# Designing a minibinder against a Verrucomicrobiota protein

The binder covers a set of β-strands and the neighbouring loops on an unannotated Verrucomicrobiota protein, of which the target sequence may be one domain. This surface mixes aromatic and aliphatic side chains with charged ones. The 92-residue starting design meets it through its fourth helix and the loop just before it.

Target sequence: MPKPLTILRKKAKRGDQGFPRATLAYYGPDDKHATKAVLGIFQNEEDDGTILRYFSDDKDIRFKIEIQKTVLAQLQEHGVQSLIIREKIFGCPHEEGIDYPSGESCPQCPFWEGRDRFE

Starting binder: QRRRFSRRNRERFDSLRASLLSILEEARRRGLRDFEREIERALRGRGYAPGELADDDDDRAIIAAIPVAGQSSADLALFHRLLYLADIYRNR

A model of the two together, with the target as the first chain:
Amino acid sequence: MPKPLTILRKKAKRGDQGFPRATLAYYGPDDKHATKAVLGIFQNEEDDGTILRYFSDDKDIRFKIEIQKTVLAQLQEHGVQSLIIREKIFGCPHEEGIDYPSGESCPQCPFWEGRDRFE
Amino acid sequence: QRRRFSRRNRERFDSLRASLLSILEEARRRGLRDFEREIERALRGRGYAPGELADDDDDRAIIAAIPVAGQSSADLALFHRLLYLADIYRNR
């Protein structure tokens, strides 16, 4: 049997096959260590989207097999036809107004203050 | 010389462009600048000159004003939809 990570990459290589569509993206305190993964699932063009969050406090979440197996199960459960994986770390994993006060920058992730996530 | 699109490709392109502009207007209100850069990068990678999809200076201005994405479910859903739209453009 192929490893779950291998299966997810194979599904992503097919490109867009229409809805349902899913996107998997990563976040962390800097651009080297992902601590949060987010899976967005869209059943059709009018779907506002289902957001599933996954966390890791012991190693980079992109290498956790149990997270990849859980994601695979969600793709199968929702009948996902198209998967996009964005492996770069897009920014801070914390939420304004929840994890730190509204109107302030995240005190736990100074790396991202003033940085272009796509550099 | 003007590039011709098949009717199916043109209809798909017009639908994606309209959806993109609507989402970018919402993203501007919510501050998703990283998303603009990703879409512009994907569009340039498919051979469009900077002005071809932004036939209207207002569209370019809207895209340029999008700030950094938040982490609420609404912001993530918008960001993930835009990531998927950018991927469709890149693979056309």

All structures and binding changes here come from computer prediction, not from the bench. Mutations are always in the binder, and each mutant is compared with the parent sequence, the best design up to that point.

## 1. Position 38

Glutamine in place of Glu38 ranks lower. The glutamate, in helix 2, has no steady hold on the target, and the mutant has no reliable pose. Contacts do not explain why removing this charge matters.

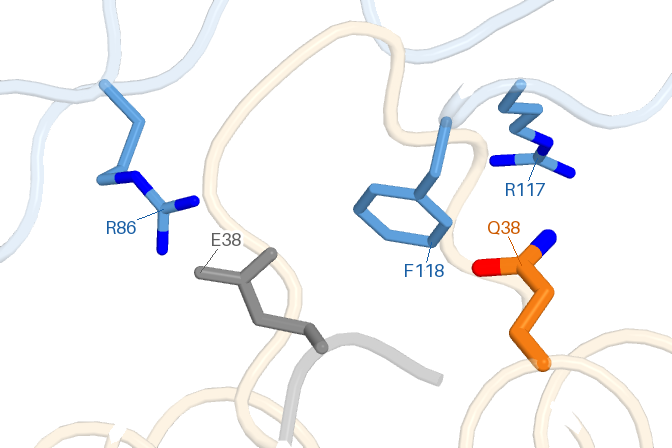
Glutamine in place of Glu38, overlaid on the parent pose, with the old side chain gray, the new one orange and target Arg86, Arg117 and Phe118 blue. Throughout, dashed lines are the polar contacts of just the one model drawn; the text follows the consensus of the predictions, so the two can differ.

## 2. Positions 72 and 73

Asparagine in place of Ser72, with glutamate in place of Ser73, is predicted to be very damaging. Loop residue Ser72 only grazes target Arg53 and Glu95, while Ser73 in helix 4 hydrogen-bonds to that arginine. The mutant cannot be placed with confidence, and either mutation could be responsible.

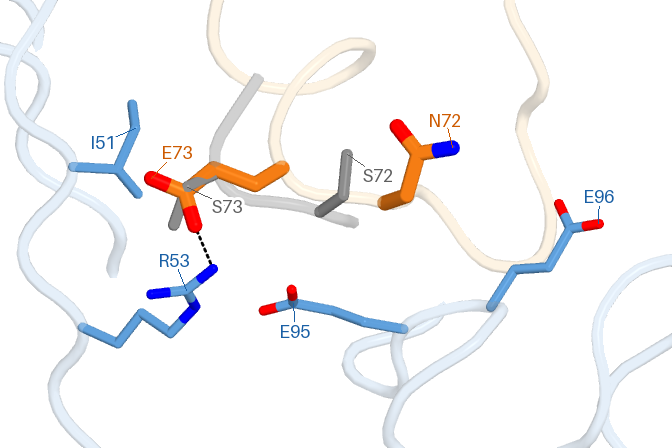
Asn72 and Glu73 in place of serines, with target Ile51, Arg53, Glu95 and Glu96.

## 3. Positions 76 and 83

A mutant with tyrosine in place of Leu76 and valine in place of Leu83 ranks far lower. In the parent's helix 4, Leu76 rests against target Tyr27, Val38 and Ile51, and Leu83 against target Arg86 and Phe90. No dependable pose emerges. Tyrosine may be too bulky, or valine too short and poorly suited to a helix.

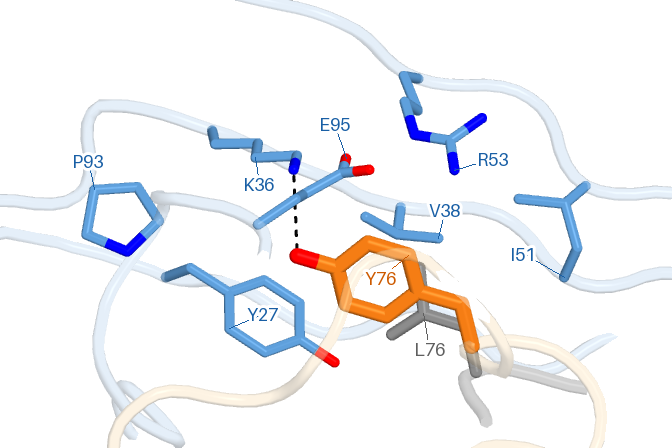
Tyrosine in place of Leu76, with target Tyr27, Val38, Ile51 and nearby residues.

## 4. Position 38

Serine in place of Glu38 is predicted to impair binding severely, and the pose is again uncertain. Both neutral replacements lose ground, suggesting that the charge or helix preference of glutamate matters even without a stable target contact.

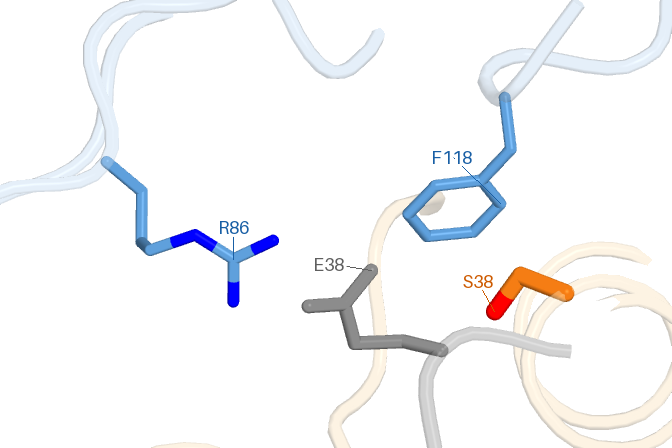
Serine in place of Glu38, overlaid on the parent pose near target Arg86 and Phe118.

## 5. Positions 59 and 64

Glutamate in place of Asp59, together with aspartate in place of Ala64, is predicted to be advantageous, and both enter the parent sequence. Neither original residue engages the target steadily. In a shifted pose, Glu59 in helix 3 forms a salt bridge with target Arg86, and loop residue Asp64 forms one with target Arg117, despite lying near target Asp116.

Binder Glu36 also pairs with target Arg21, and the backbones of binder Ile63 and Ile66 hydrogen-bond to target Arg117. Matching acids to the target's arginines plausibly helps, though the mutations' shares cannot be separated.

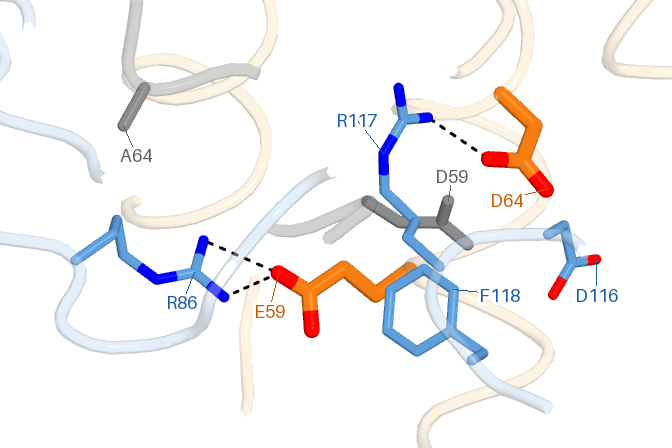
Glu59 and Asp64 in place of aspartate and alanine, with the old binder overlaid on the new pose near target Arg86, Asp116 and Arg117.

## 6. Positions 68 and 69

Threonine in place of Val68 and histidine in place of Ala69 are predicted to be tolerated, with no real gain, so the parent stays. In the loop, Thr68 keeps valine's packing against target Trp112 and Arg117 and adds a backbone hydrogen bond with target Cys92. His69 trades a backbone bond to target Tyr100 for packing and hydrogen bonding with target Trp112. Binder Phe79, however, leaves target Tyr27 and Phe90, which may cancel the gains.

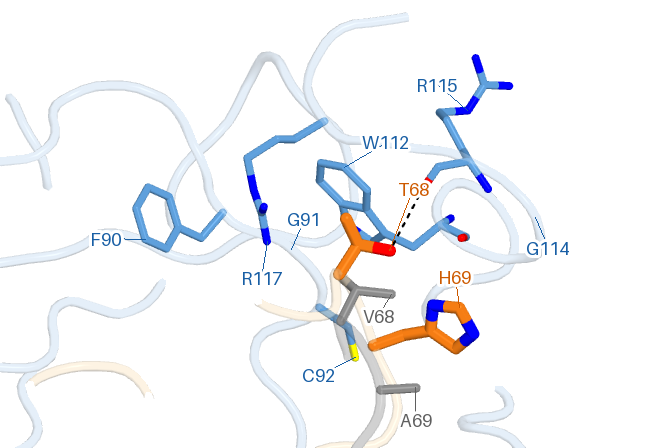
Thr68 and His69 in place of valine and alanine, with target Cys92, Trp112 and Arg117 among the surrounding residues.

## 7. Position 56

With leucine in place of Asp56, the design ranks much lower. The aspartate in helix 3 only brushes target Phe118, and leucine finds no steady partner. The pose moves, separating binder Glu36 from target Arg21 and binder Ile63 from target Arg117, so the harm is probably indirect.

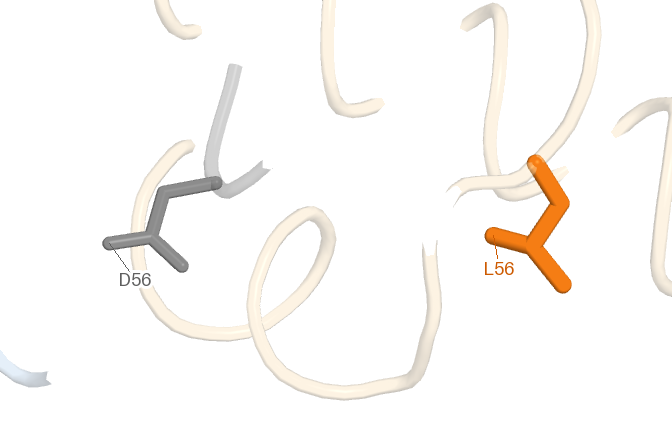
Leucine in place of Asp56, with the old binder overlaid on the new pose and no target residue close enough to draw.

## 8. Positions 65 and 68

Proline in place of Ala65, with threonine in place of Val68, is predicted to improve binding, and this mutant becomes the parent. Position 65 has no steady target contact before or after. Thr68 gives up valine's packing on target Trp112 and Arg117 and only skims target Glu104's neighbour Ser105 and Glu96.

The larger change is in the pose. Binder Ser19 now hydrogen-bonds to target Glu45, and binder Asp34 pairs with target Arg117 and lies against target Phe118, while the salt bridges of binder Glu36 and Glu59 disappear. Proline restricts the backbone and may reshape the loop, but neither mutation is tested alone.

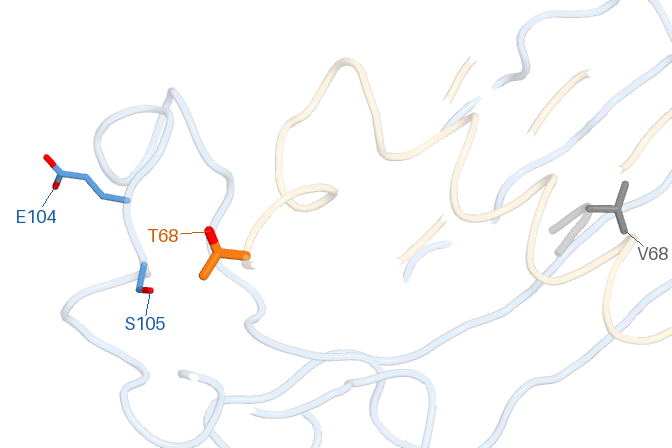
Threonine in place of Val68, with the old binder overlaid on the new pose near target Glu104 and Ser105.

## 9. Positions 66 and 69

Leucine in place of Ile66 and valine in place of Ala69 are together predicted to be very harmful. Leu66 keeps isoleucine's contact with target Gly114 but not with Arg115. Val69 loses alanine's backbone hydrogen bond to target Arg117, and binder His80 comes away from target Phe42. The loop may depend on a close fit that these side chains disturb.

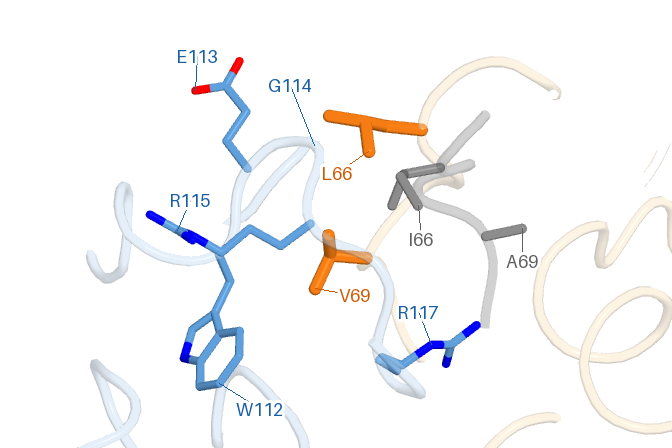
Leu66 and Val69 in place of isoleucine and alanine, with the old binder overlaid on the new pose near target Gly114, Arg115 and Arg117.

## 10. Positions 79 and 83

Isoleucine in place of Phe79, with tyrosine in place of Leu83, ranks lower. The phenylalanine in helix 4 nestles among target Tyr27, Phe90, Arg117 and Phe118, a cluster that isoleucine hardly reaches. Tyr83 retains leucine's contacts with target Thr23, Phe90 and Phe118 and extends to Ile84 and Arg86. That wider reach apparently fails to make up for the missing ring at 79.

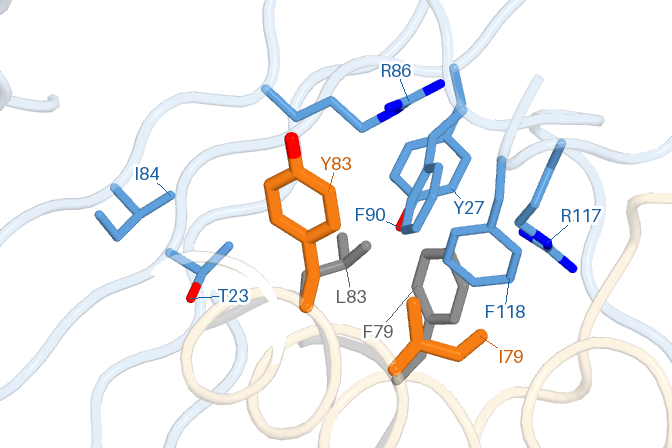
Ile79 and Tyr83 in place of phenylalanine and leucine, with target Thr23, Tyr27, Phe90, Phe118 and nearby residues.

## 11. Positions 38 and 66

The combination of isoleucine in place of Glu38 and threonine in place of Ile66 is predicted to impair binding sharply. In this parent Glu38 leans on target Phe118, as does its replacement. The smaller, polar Thr66 loses hold of target Gly114 and Arg115, and binder Phe79 parts from target Arg117. Both the lost charge and the lost packing could contribute.

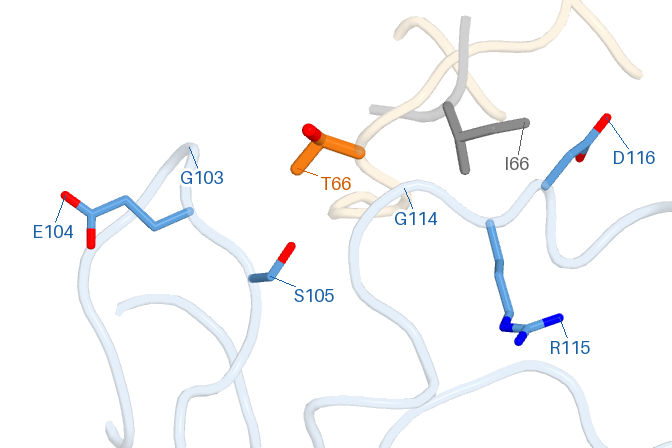
Threonine in place of Ile66, with target Gly114, Arg115, Asp116 and nearby residues.

## 12. Positions 41 and 83

Lysine in place of Arg41, with phenylalanine in place of Leu83, ranks far lower. From helix 2, Arg41 forms salt bridges with target Asp116 and Glu119, which lysine fails to keep despite its equal charge. Phe83 abandons leucine's site on target Thr23, Phe90 and Phe118 and merely grazes target Ile84. The pose shifts, and binder Phe79 loses target Tyr27 and Arg117. Arginine's broad, forked tip and leucine's size may both matter.

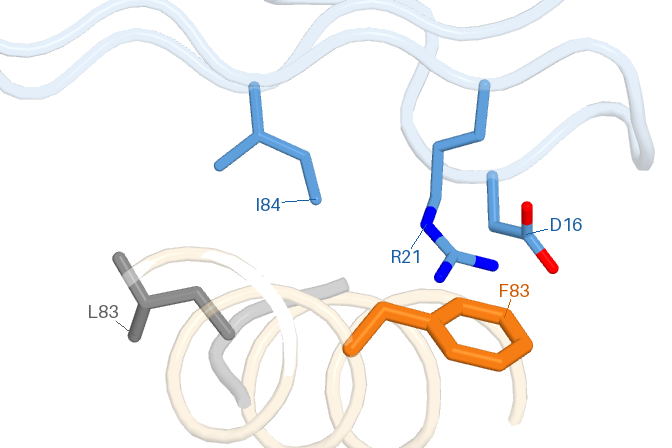
Phenylalanine in place of Leu83, with the old binder overlaid on the new pose near target Asp16, Arg21 and Ile84.

## 13. Position 71

Methionine in place of Gln71 is predicted to be helpful and is carried forward. This loop position keeps its backbone hydrogen bond with target Glu96, and the new side chain settles against target Tyr27 and Arg117. A flexible, nonpolar chain likely suits the tyrosine ring and the arginine's hydrocarbon stem better than an amide does. Binder Thr68 also gains hydrogen bonds to the backbone of target Arg115 and Arg117, although binder Ile66 leaves target Gly114.

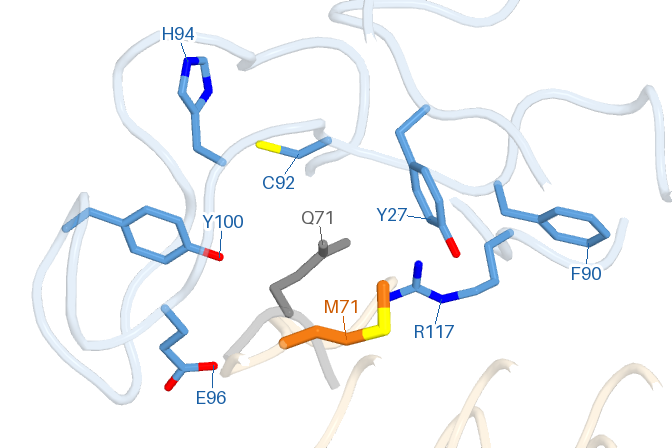
Methionine in place of Gln71, with target Tyr27, Glu96, Arg117 and nearby residues.

## 14. Positions 73 and 79

Aspartate in place of Ser73 and histidine in place of Phe79 are predicted to be highly damaging. Serine hydrogen-bonds to both target Arg53 and Glu95, whereas aspartate pairs only with the arginine. His79 hydrogen-bonds to target Tyr27 and still touches Phe90, but loses Arg117 and Phe118. As the pose shifts, binder Asp34 and Thr68 also release target Arg117. The new polar contacts seem a poor trade.

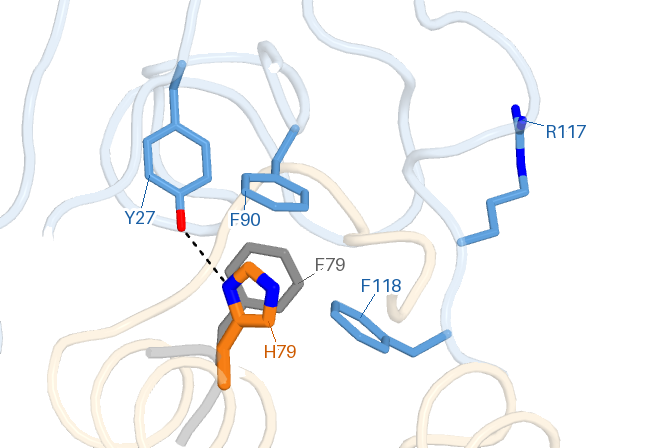
Histidine in place of Phe79, with target Tyr27, Phe90, Arg117 and Phe118.

## 15. Positions 73 and 77

With aspartate in place of Ser73 and serine in place of Ala77, the mutant ranks much lower. Asp73 again bridges to target Arg53, but sits close to the like charge of target Glu95. Ser77, in helix 4, keeps alanine's contact with target Ile51 and adds a hydrogen bond to the backbone of target Asp48. Binder Thr68 loses its bonds to the target backbone. Repulsion could explain why acids at 73 fare badly, though each comes with another mutation.

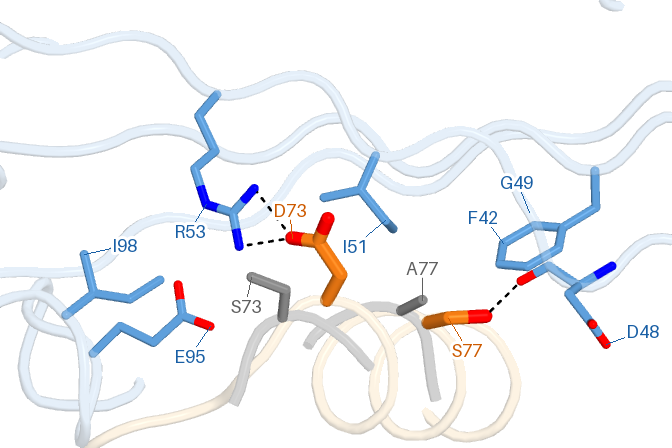
Asp73 and Ser77 in place of serine and alanine, with target Asp48, Ile51, Arg53, Glu95 and nearby residues.

## 16. Positions 38 and 79

Valine in place of Glu38, alongside histidine in place of Phe79, is predicted to impair binding greatly. Val38 loses the contact with target Phe118. His79 hydrogen-bonds to target Tyr27 and stays within the aromatic cluster, but no longer meets target Arg117, from which binder Thr68 and Ala69 also lose hydrogen bonds. A smaller, more polar ring may support this region less well, though valine could share the blame.

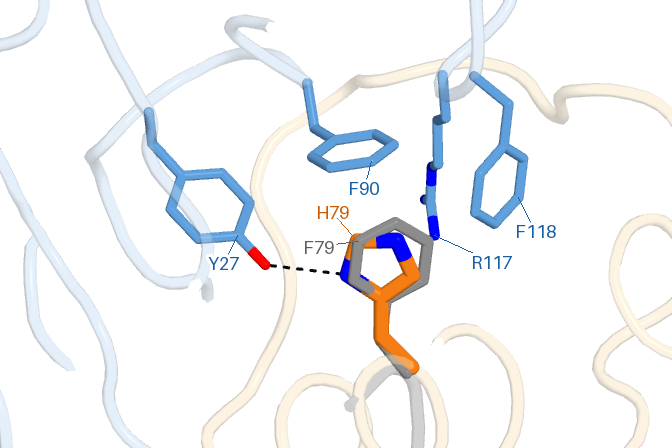
Histidine in place of Phe79, among target Tyr27, Phe90, Arg117 and Phe118.

## 17. Positions 38 and 72

Isoleucine in place of Glu38, with asparagine in place of Ser72, ranks far lower. Ile38 drops away from target Phe118, and Asn72, like serine, only brushes target Glu95 and Glu96, now with Arg117 as well. In the shifted pose, binder Asp34 and Thr68 lose their bonds to target Arg117. The result fits a preference for glutamate at 38 without clearing Asn72.

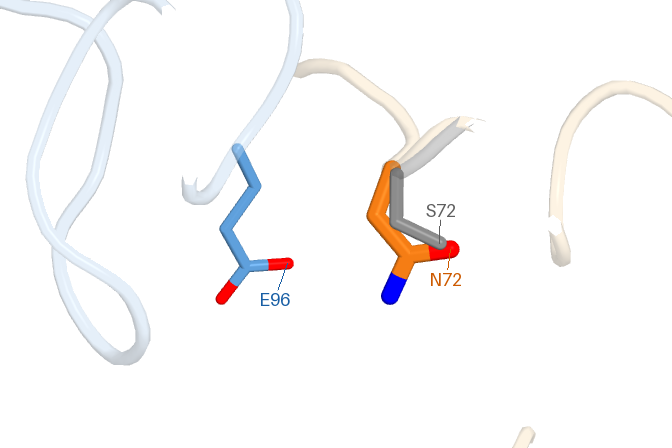
Asparagine in place of Ser72, beside target Glu96.

## 18. Position 19

Lysine in place of Ser19 is predicted to be very harmful. In helix 1, serine's hydrogen bond to target Glu45 becomes a salt bridge, which looks attractive in isolation. However, binder His80 rearranges its hydrogen bonding with target Thr23 and leaves target Gly40. The longer side chain may disturb the seating of helix 4, though the contacts only partly explain so large a drop.

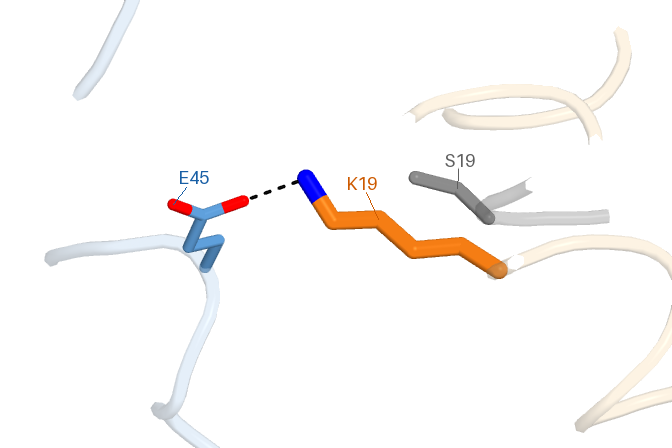
Lysine in place of Ser19, beside target Glu45.

## The resulting design

Mutant 13 is the best overall. It carries Glu59, Asp64, Pro65, Thr68 and Met71, ranks far higher than the start and has a confidently predicted interface.

Final binder: QRRRFSRRNRERFDSLRASLLSILEEARRRGLRDFEREIERALRGRGYAPGELADDDDERAIIDPIPTAGMSSADLALFHRLLYLADIYRNR

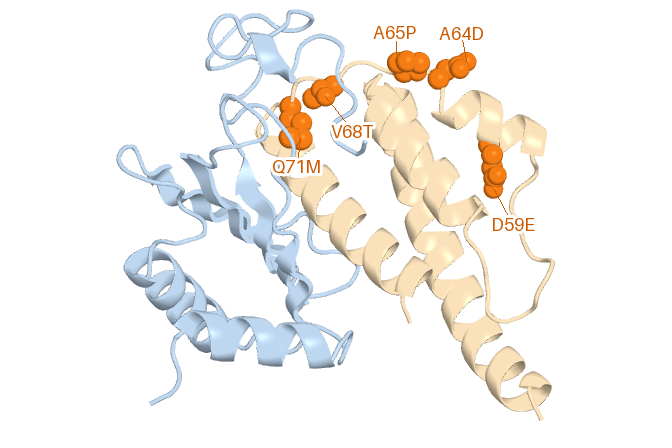
The whole final complex, with the target pale blue, the binder pale orange and side chains that differ from the start as orange spheres.

## What this target wants

The predictions favor a largely nonpolar face on binder helix 4. Leu76 and Ala77 cover target Val38 and Ile51, Phe79 puts an aromatic ring among target Tyr27, Phe90 and Phe118, and Leu83 fits against target Thr23 and Phe90. Binder His80, Arg81 and Tyr84, never varied here, add packing and hydrogen bonds across the strands and adjacent loops.

Target Arg117 is the other focus. It takes a salt bridge from binder Asp34, hydrogen bonds from Thr68 and Ala69, and packing from Phe79 and Met71. A flexible, nonpolar side chain at 71 is the only gain traced to a single mutation.

Around the edges, the predictions favor serine at binder positions 19 and 73, arginine at 41 facing target Asp116, and acids at 38 and 56. They disfavor lysine at 19, leucine at 56 and neutral residues at 38. On the weaker evidence of paired mutations, they also disfavor acids at 73, isoleucine or histidine at 79, and size changes at 76 and 83. A new salt bridge is no guarantee of better predicted binding, especially when contacts elsewhere are lost.